Mutational analysis of a minibinder against a Magnetospirillum STAS domain-containing protein

The target is a STAS domain-containing protein from Magnetospirillum.

Target sequence: MQYKVQNDGNIALVVLEGQLDFSANDTFEKLLDTLKSSKPAKLVFDLSGLTTIDSVGLGLLYIASEDLQGVPVVLRNPQGYVARLLDLTDASKMFQIERM

Starting binder sequence: MSVEEVFKLHGIDEEKVKPKLRDAVIAAARFVRKLRKQGVKDYKEIRQEDKDYMIEYLAKDKDVSIVFQYLFPDLFN

Folding the sequences together gives this model.
């Protein structure tokens, strides 16, 4: 998993690429530490480059929402199978999902 | 086989399963996070007794157990 963080004022835009799975844990935890330090008013995960996700990877997104208490989290442009998993796990109850 | 075919094959109501799948995903991720803090670095390092614990958790709802294991085989293989 690879990521880029772009700040647009108080909005953190995180672009994710590759596979969000068990192997991504250490990288994602470092990302969360950075986001907690910057204290954004809104967090956007751009999922357009994410090719696959597993149960652990999907759970990391939910954990991010909990760790950044009070910060709205947007999941932007999930593709293919990732979009289907988000639907099957009722992700819109926890995230705003944007499709462009 | 698609998850839609799994729903049809087992007569599973997708709308009833969705919120329970979400709960299962969150529980599994928290459980794996705990295992990682204990030194587990790969799915293959997860002990069978820990996998069995998740299977027992899921077995409380047969439909959720079927769908979860189909969607996320890496956790159980």
């Amino acid at each position: 998993m690879q990521y880029k963080v772009q700040n647009d004022g108080n909005i953190a835009l995180v672009v994710l690429e590759g596979q969000l799975d068990f192997s991504a844990n250490d990288t994602f935890e470092k990302l969360l530490d950075t986001l907690k330090s910057s204290k954004p008013a809104k967090l956007v995960f751009d999922l357009s480059g994410l090719t696959t996700i597993d149960s652990v990877g999907l759970g990391l997104l939910y954990i991010a929402s909990e760790d950044l208490q009070g910060v709205p989290v947007v999941l932007r442009n999930p593709q293919g199978y990732v979009a289907r998993l988000l639907d099957l796990t009722d992700a819109s109850k926890m995230f705003q999902i944007e499709r462009m | 086989m698609s998850v839609e075919e799994v729903f049809k094959l087992h007569g599973i109501d997708e709308e009833k399963v969705k919120p329970k799948l979400r709960d299962a995903v969150i529980a599994a991720a928290r459980f794996v996070r705990k295992l990682r803090k204990q030194g587990v670095k790969d799915y293959k390092e997860i002990r069978q007794e820990d996998k069995d614990y998740m299977i027992e958790y899921l077995a409380k709802d047969k439909d959720v157990s079927i769908v979860f294991q189909y969607l996320f085989p890496d956790l159980f293989n």

All structures and effects on binding described here are computed predictions, not laboratory measurements.

Trial 1 makes L21I and R22V in the starting binder, which serves as the template. Both residues lie in helix 2 against target Thr89, and Arg22 also meets target Tyr62 and forms a salt bridge with Asp90. The variant ranks far lower. Ile21 keeps its contact, but Val22 retains only Tyr62, probably being too short to reach the target's Thr89–Asp90 segment well.

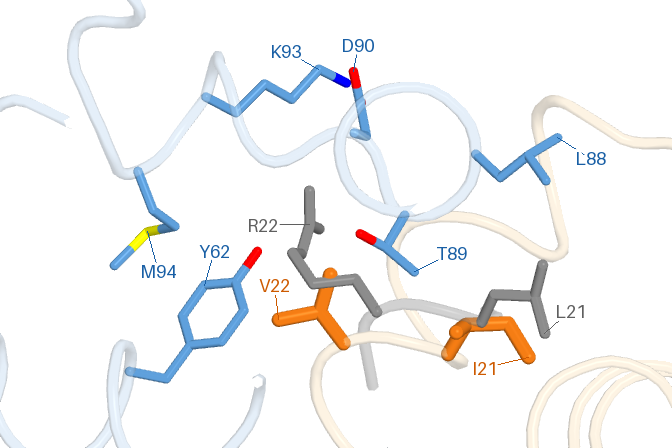
R22V and L21I near target Tyr62, Thr89 and Asp90, with old side chains gray, new ones orange and target residues blue. Here and below, any dashes link polar atoms that lie close in one sampled model; some don't hold up in repeat predictions, and the text doesn't count them.

Trial 2 combines R33N, L71S and F72Y. Binder Arg33 pairs with target Glu29 and Asp67, Leu71 rests on target Leu85 and Leu88, and Phe72, in a loop, covers target Asp54, Ser55 and Leu85. Predicted affinity decreases sharply. Asn33 and Ser71 only graze the target, and Tyr72 shifts to target Ser55 and Val56. Lost charge pairing and lost nonpolar packing may both contribute.

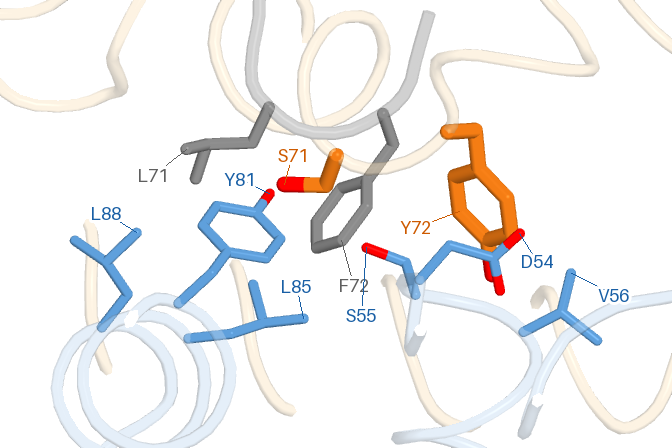
F72Y and L71S near target Ser55, Leu85 and Leu88.

Trial 3 introduces L21H, K41F and F72L. In the template, Leu21 touches target Thr89, Lys41 brushes target Phe22, and Phe72 lies over target Asp54, Ser55 and Leu85. The predicted effect is strongly negative. The variant cannot be placed reliably on the target, so contacts offer no explanation.

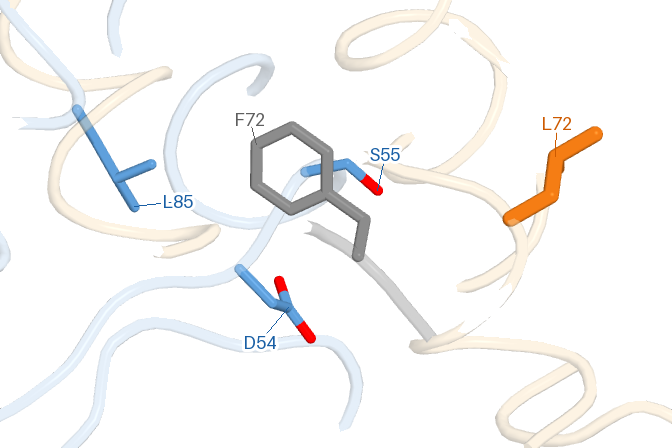
F72L near target Asp54, Ser55 and Leu85, with the variant superposed on the template's pose.

Trial 4 tests E14Y and I26K in helix 2. Glu14 pairs with target Arg84 and touches Leu88, close to the like-charged Asp87, while binder Ile26 leans on target Tyr62. The variant scores far below the template. Lys26 keeps its contact and gains a salt bridge to target Glu66, but Tyr14 holds only Leu88. Losing the Arg84 pairing may outweigh the gain.

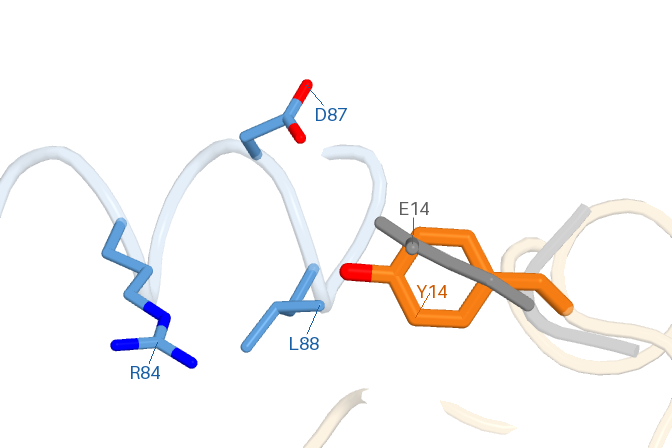
E14Y near target Arg84, Asp87 and Leu88.

Trial 5 applies E14S and R22K to the binder residues paired with target Arg84 and Asp90, respectively. Predicted binding is greatly reduced. Ser14 makes no lasting contact, Lys22 keeps only target Tyr62, and binder Arg33 loses its salt bridges. A positive charge alone seems not to replace arginine at position 22, although E14S confounds the comparison.

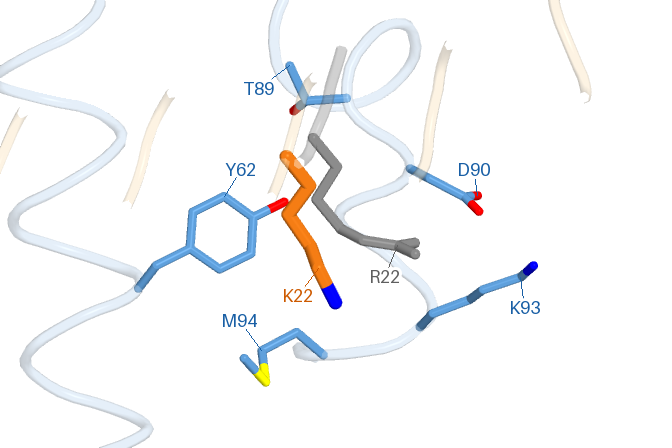
R22K near target Tyr62, Thr89 and Asp90.

Trial 6 brings together E14L, R22V and R36Q. The template's Glu14, Arg22 and Arg36 pair with target Arg84, Asp90 and Asp26, and Arg36 also lies against target Phe22 and Asn25. This variant ranks lower. Leu14 leaves the interface, Val22 touches target Tyr62 and Thr89, and Gln36 hydrogen-bonds to target Asn25 and the Phe22 backbone. These neutral contacts apparently do not make up for the charge pairs.

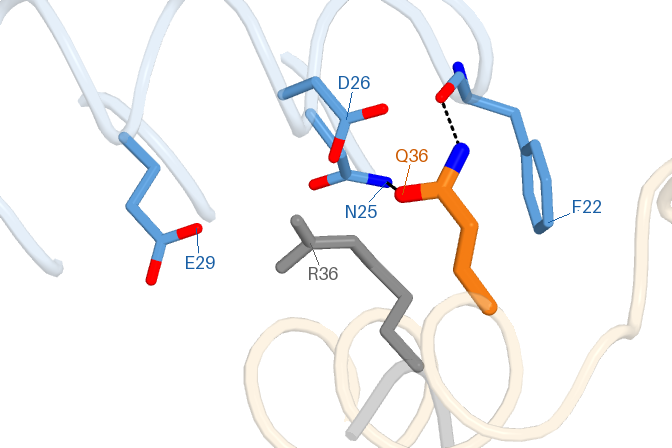
R36Q near target Phe22, Asn25 and Asp26.

Trial 7 comprises R22T, V40W and Y43H. Binder Arg22 spans target Tyr62, Thr89 and Asp90, and Val40 skims target Phe22. Tyr43, in helix 3, contacts target Phe22 and Val56 and hydrogen-bonds to Asp54. Predicted affinity decreases steeply. Trp40 and His43 both touch Phe22, while Thr22 has only a hydrogen bond to the target's Thr89 backbone. Its shorter reach is one plausible cause.

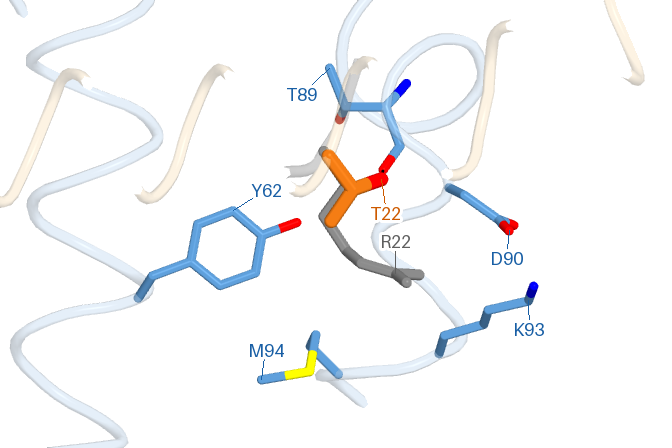
R22T near target Tyr62, Thr89 and Asp90.

Trial 8 pairs K41E, at a loop residue that skims target Phe22, with L71D, at a helix 4 residue seated on target Leu85 and Leu88. The result ranks far below the template. Glu41 stays peripheral. Asp71 keeps Leu88 and gains a backbone hydrogen bond with target Tyr81, but loses Leu85. A carboxylate is probably costly to bury against leucines.

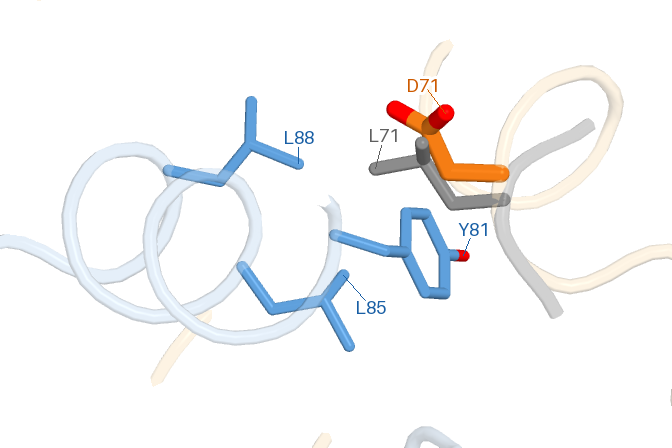
L71D near target Tyr81, Leu85 and Leu88.

Trial 9 makes L21I and Y43M, where Leu21 touches target Thr89 and Tyr43 meets target Phe22, Asp54 and Val56. The predicted effect is negative. Ile21 preserves its contact, Met43 keeps only Phe22, and binder Glu14 parts from target Arg84. The contacts do not show which mutation is responsible.

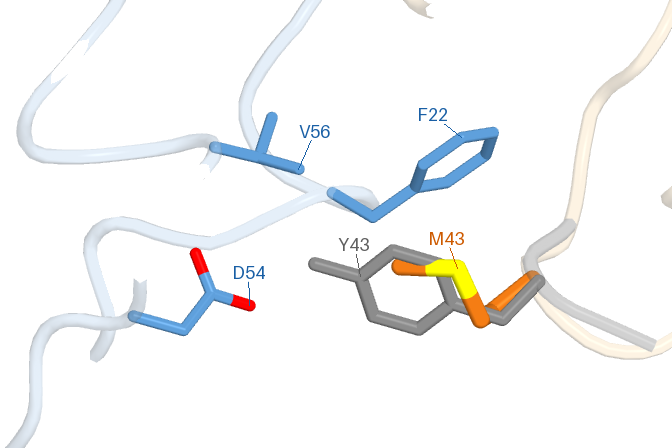
Y43M near target Phe22, Asp54 and Val56.

Trial 10 introduces E14K and V25A. Binder Glu14 pairs with target Arg84, and Val25, midway along helix 2, rests on target Leu58. Predicted binding is much reduced. Lys14 pairs with target Asp87 instead, and Ala25 still touches Leu58. The new salt bridge may be a poor substitute, or alanine may fill the space less well.

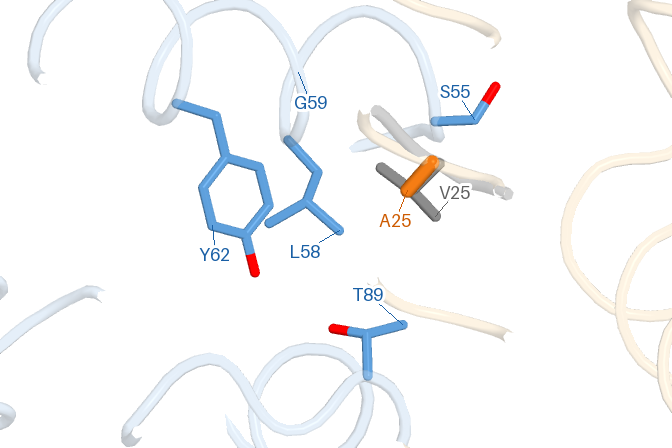
V25A near target Leu58, Gly59 and Tyr62.

Trial 11 tests A28L in helix 2 and K62P in helix 4, where neither original residue consistently touches the target. The variant ranks higher and becomes the template. The new residues also stay off the interface, while binder Arg22 adds packing against target Asp90. The benefit is presumably indirect, perhaps through the binder's own fold.

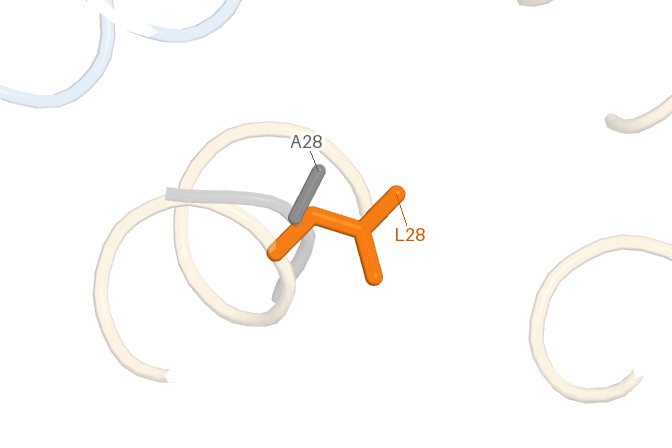
A28L, with no target residue near enough to be drawn.

Trial 12 combines R22L, I26M and L71A. Binder Arg22 now contacts target Tyr62, Asp90 and Lys93, Ile26 touches target Tyr62, and Leu71 covers target Leu85 and Leu88. The variant scores far below the template. Met26 preserves its contact, but Leu22 keeps only Lys93 and Ala71 scarcely reaches the leucines. Leucine cannot make arginine's polar contacts, and alanine is likely too small for this patch.

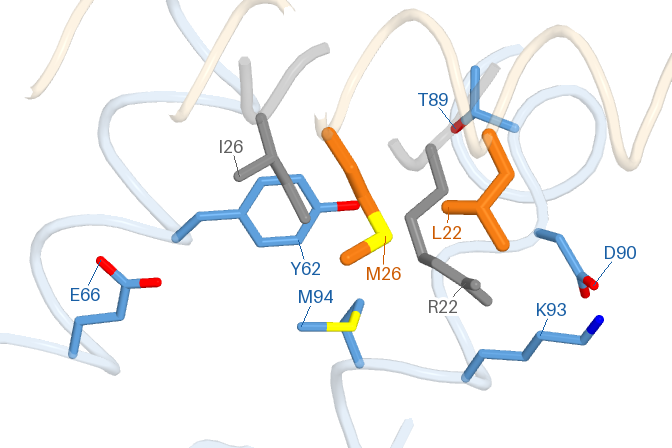
R22L and I26M near target Tyr62, Asp90 and Lys93.

Trial 13 applies R36N, K41R and F68I. Arg36 pairs with target Asp26 and touches Phe22 and Asn25, Lys41 brushes target Phe22, and Phe68 rests on target Ser55. Predicted affinity decreases. Asn36 retains only Asn25, Arg41 takes over the Asp26 salt bridge, and Ile68 loses steady contact. The relocated charge may not offset the thinner packing.

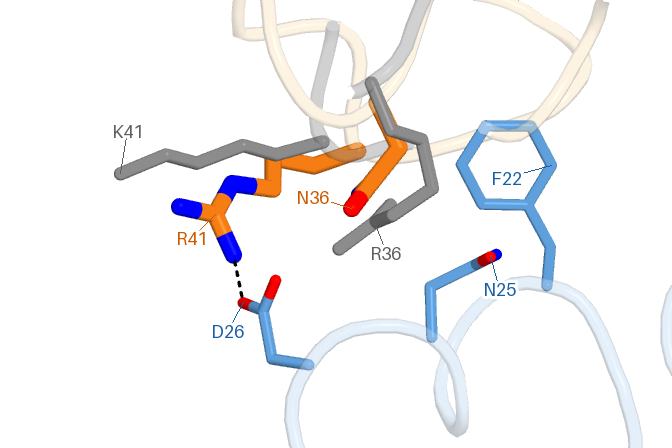
R36N and K41R near target Phe22, Asn25 and Asp26.

Trial 14 makes Y43K and D50V in helix 3. Tyr43 contacts target Phe22 and Val56 and hydrogen-bonds to Asp54, whereas binder Asp50 has no regular partner on the target. Predicted binding is improved, and both mutations enter the template. Lys43 only grazes target Phe22 and Ser23, and Val50 stays clear. However, binder Val25 gains target Ser55 and Gly59, and binder Leu28 reaches Ser55. Helix 2 may sit more snugly, and the tyrosine appears dispensable here.

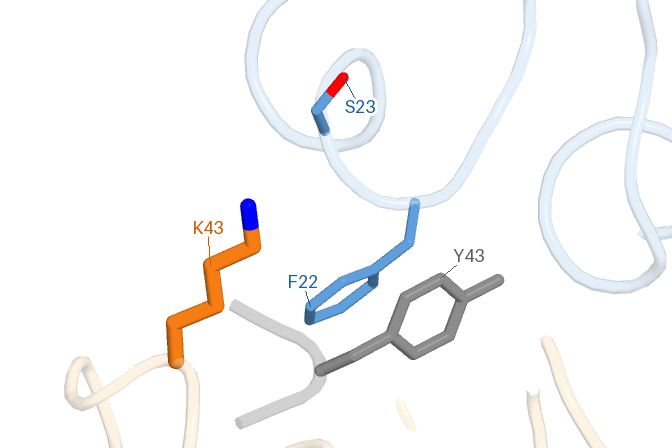
Y43K near target Phe22 and Ser23, with the earlier binder superposed on the variant's pose.

Trial 15 introduces V32G and F72Y. Binder Val32 lightly touches target Phe22 and Asn25, and Phe72 contacts target Asp54, Ser55, Leu58 and Leu85. The predicted effect is large and negative. Gly32 makes no steady contact, and Tyr72 loses the leucines. The added hydroxyl may suit that nonpolar surface poorly, and glycine may loosen helix 2.

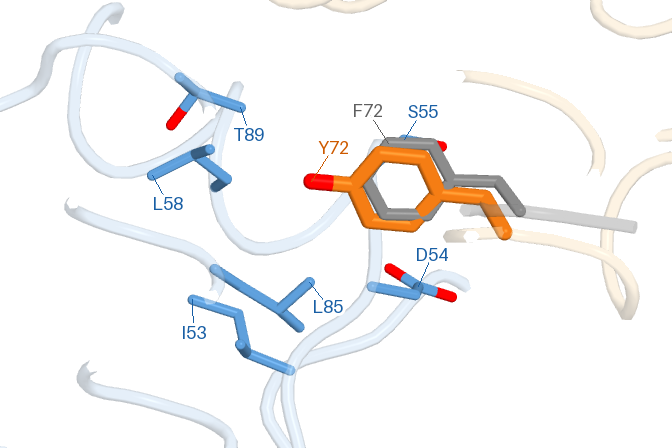
F72Y near target Ser55, Leu58 and Leu85.

Trial 16 comprises F31K, R36K and M54A. Of the original residues, only Arg36 steadily engages the target, through Asp26. The variant scores above the template and replaces it. Lys36 keeps the salt bridge and adds a hydrogen bond to target Asn25, while Lys31 and Ala54 remain off the interface. Binder Arg22 now hydrogen-bonds to the backbone of target Thr89 and Asp90. These bonds may explain the gain, which cannot be assigned to any one mutation.

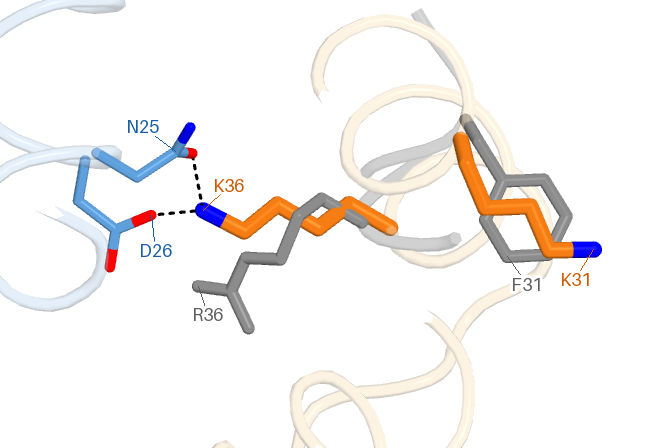
R36K and F31K, with target Asn25 and Asp26.

Trial 17 tests R22Q, F72H and L75F. Binder Arg22 holds target Tyr62 and the Thr89–Asp90 backbone, Phe72 covers target Asp54, Ser55 and Leu85, and Leu75 skims Ser55. Predicted affinity decreases greatly. Gln22 keeps the backbone bonds, His72 adds hydrogen bonds to target Ser55, and Phe75 reaches target Val56. These contacts do not explain the drop, though the lost charge or a more polar ring beside Leu85 could matter.

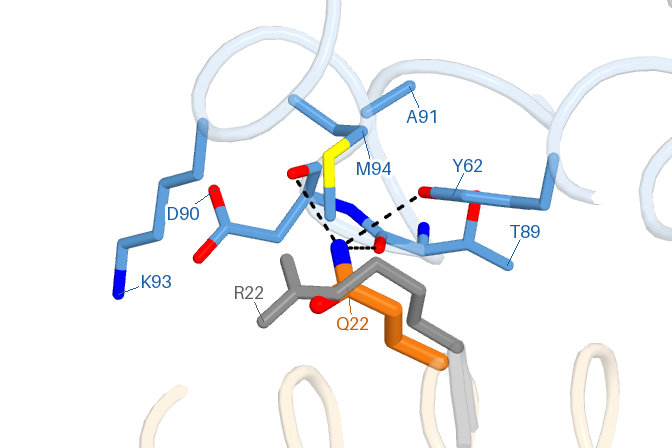
R22Q near target Tyr62, Thr89 and Asp90.

Trial 18 pairs K36Y with K43E. Lys36 engages target Asn25 and Asp26, and Lys43 grazes target Phe22 and Asp26. The variant ranks lower. Glu43 touches Phe22 and hydrogen-bonds to target Ser23, but Tyr36 only brushes Asn25, and binder Arg22 loses its backbone bonds. Removing positive charge near the acidic Asp26 is a likely cause.

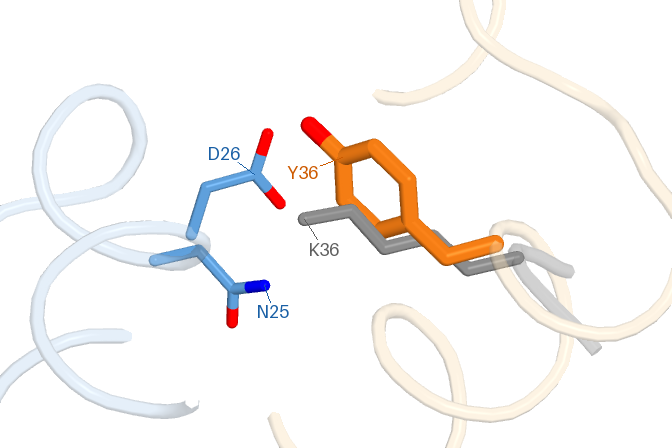
K36Y near target Asn25 and Asp26.

The best design is the trial 16 variant, which carries A28L, F31K, R36K, Y43K, D50V, M54A and K62P. It ranks far above the starting binder, and its interface is predicted with confidence.

Final binder sequence: MSVEEVFKLHGIDEEKVKPKLRDAVIALARKVRKLKKQGVKDKKEIRQEVKDYAIEYLAKDPDVSIVFQYLFPDLFN

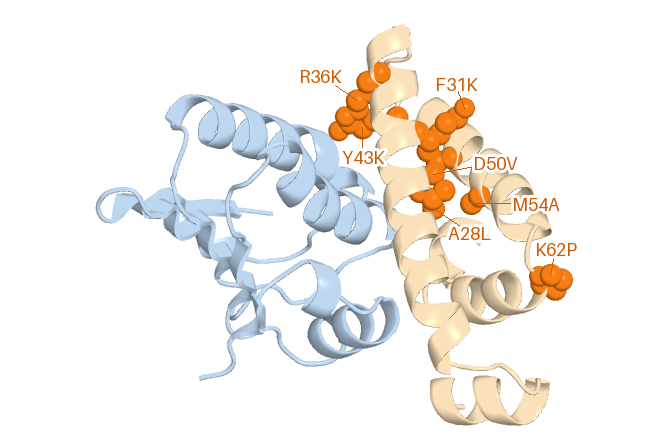
The final complex, with the target pale blue, the binder pale orange and side chains that differ from the start as orange spheres.

Against this target, the predictions favor a nonpolar center flanked by charged residues. Binder Val25, Ile26, Ala29 and Val32 fit along the target helix running from Ser55 to Ile63. Binder Phe68 rests on target Ser55, while Leu71 and Phe72 cover target Leu85, and Val3, Phe7 and Leu71 meet target Leu88. Around them, the favored binder has arginine at 22 for target Tyr62 and the Thr89–Asp90 backbone, Arg30 for target Glu66, Arg33 for target Glu29 and Asp67, and a positive residue at 36 for target Asp26. Binder Glu4 pairs with target Arg84.

Every variant that replaces binder Glu14, Leu21, Arg22, Leu71 or Phe72 ranks lower, although Glu14 and Leu21 have no steady contact in the final model. Because no mutation is tested alone, these preferences are inferences. The predictions disfavor small or polar residues at 71, added polarity at 72 and neutral residues at 36. They favor preserving the central contacts and varying the rim and positions away from the interface.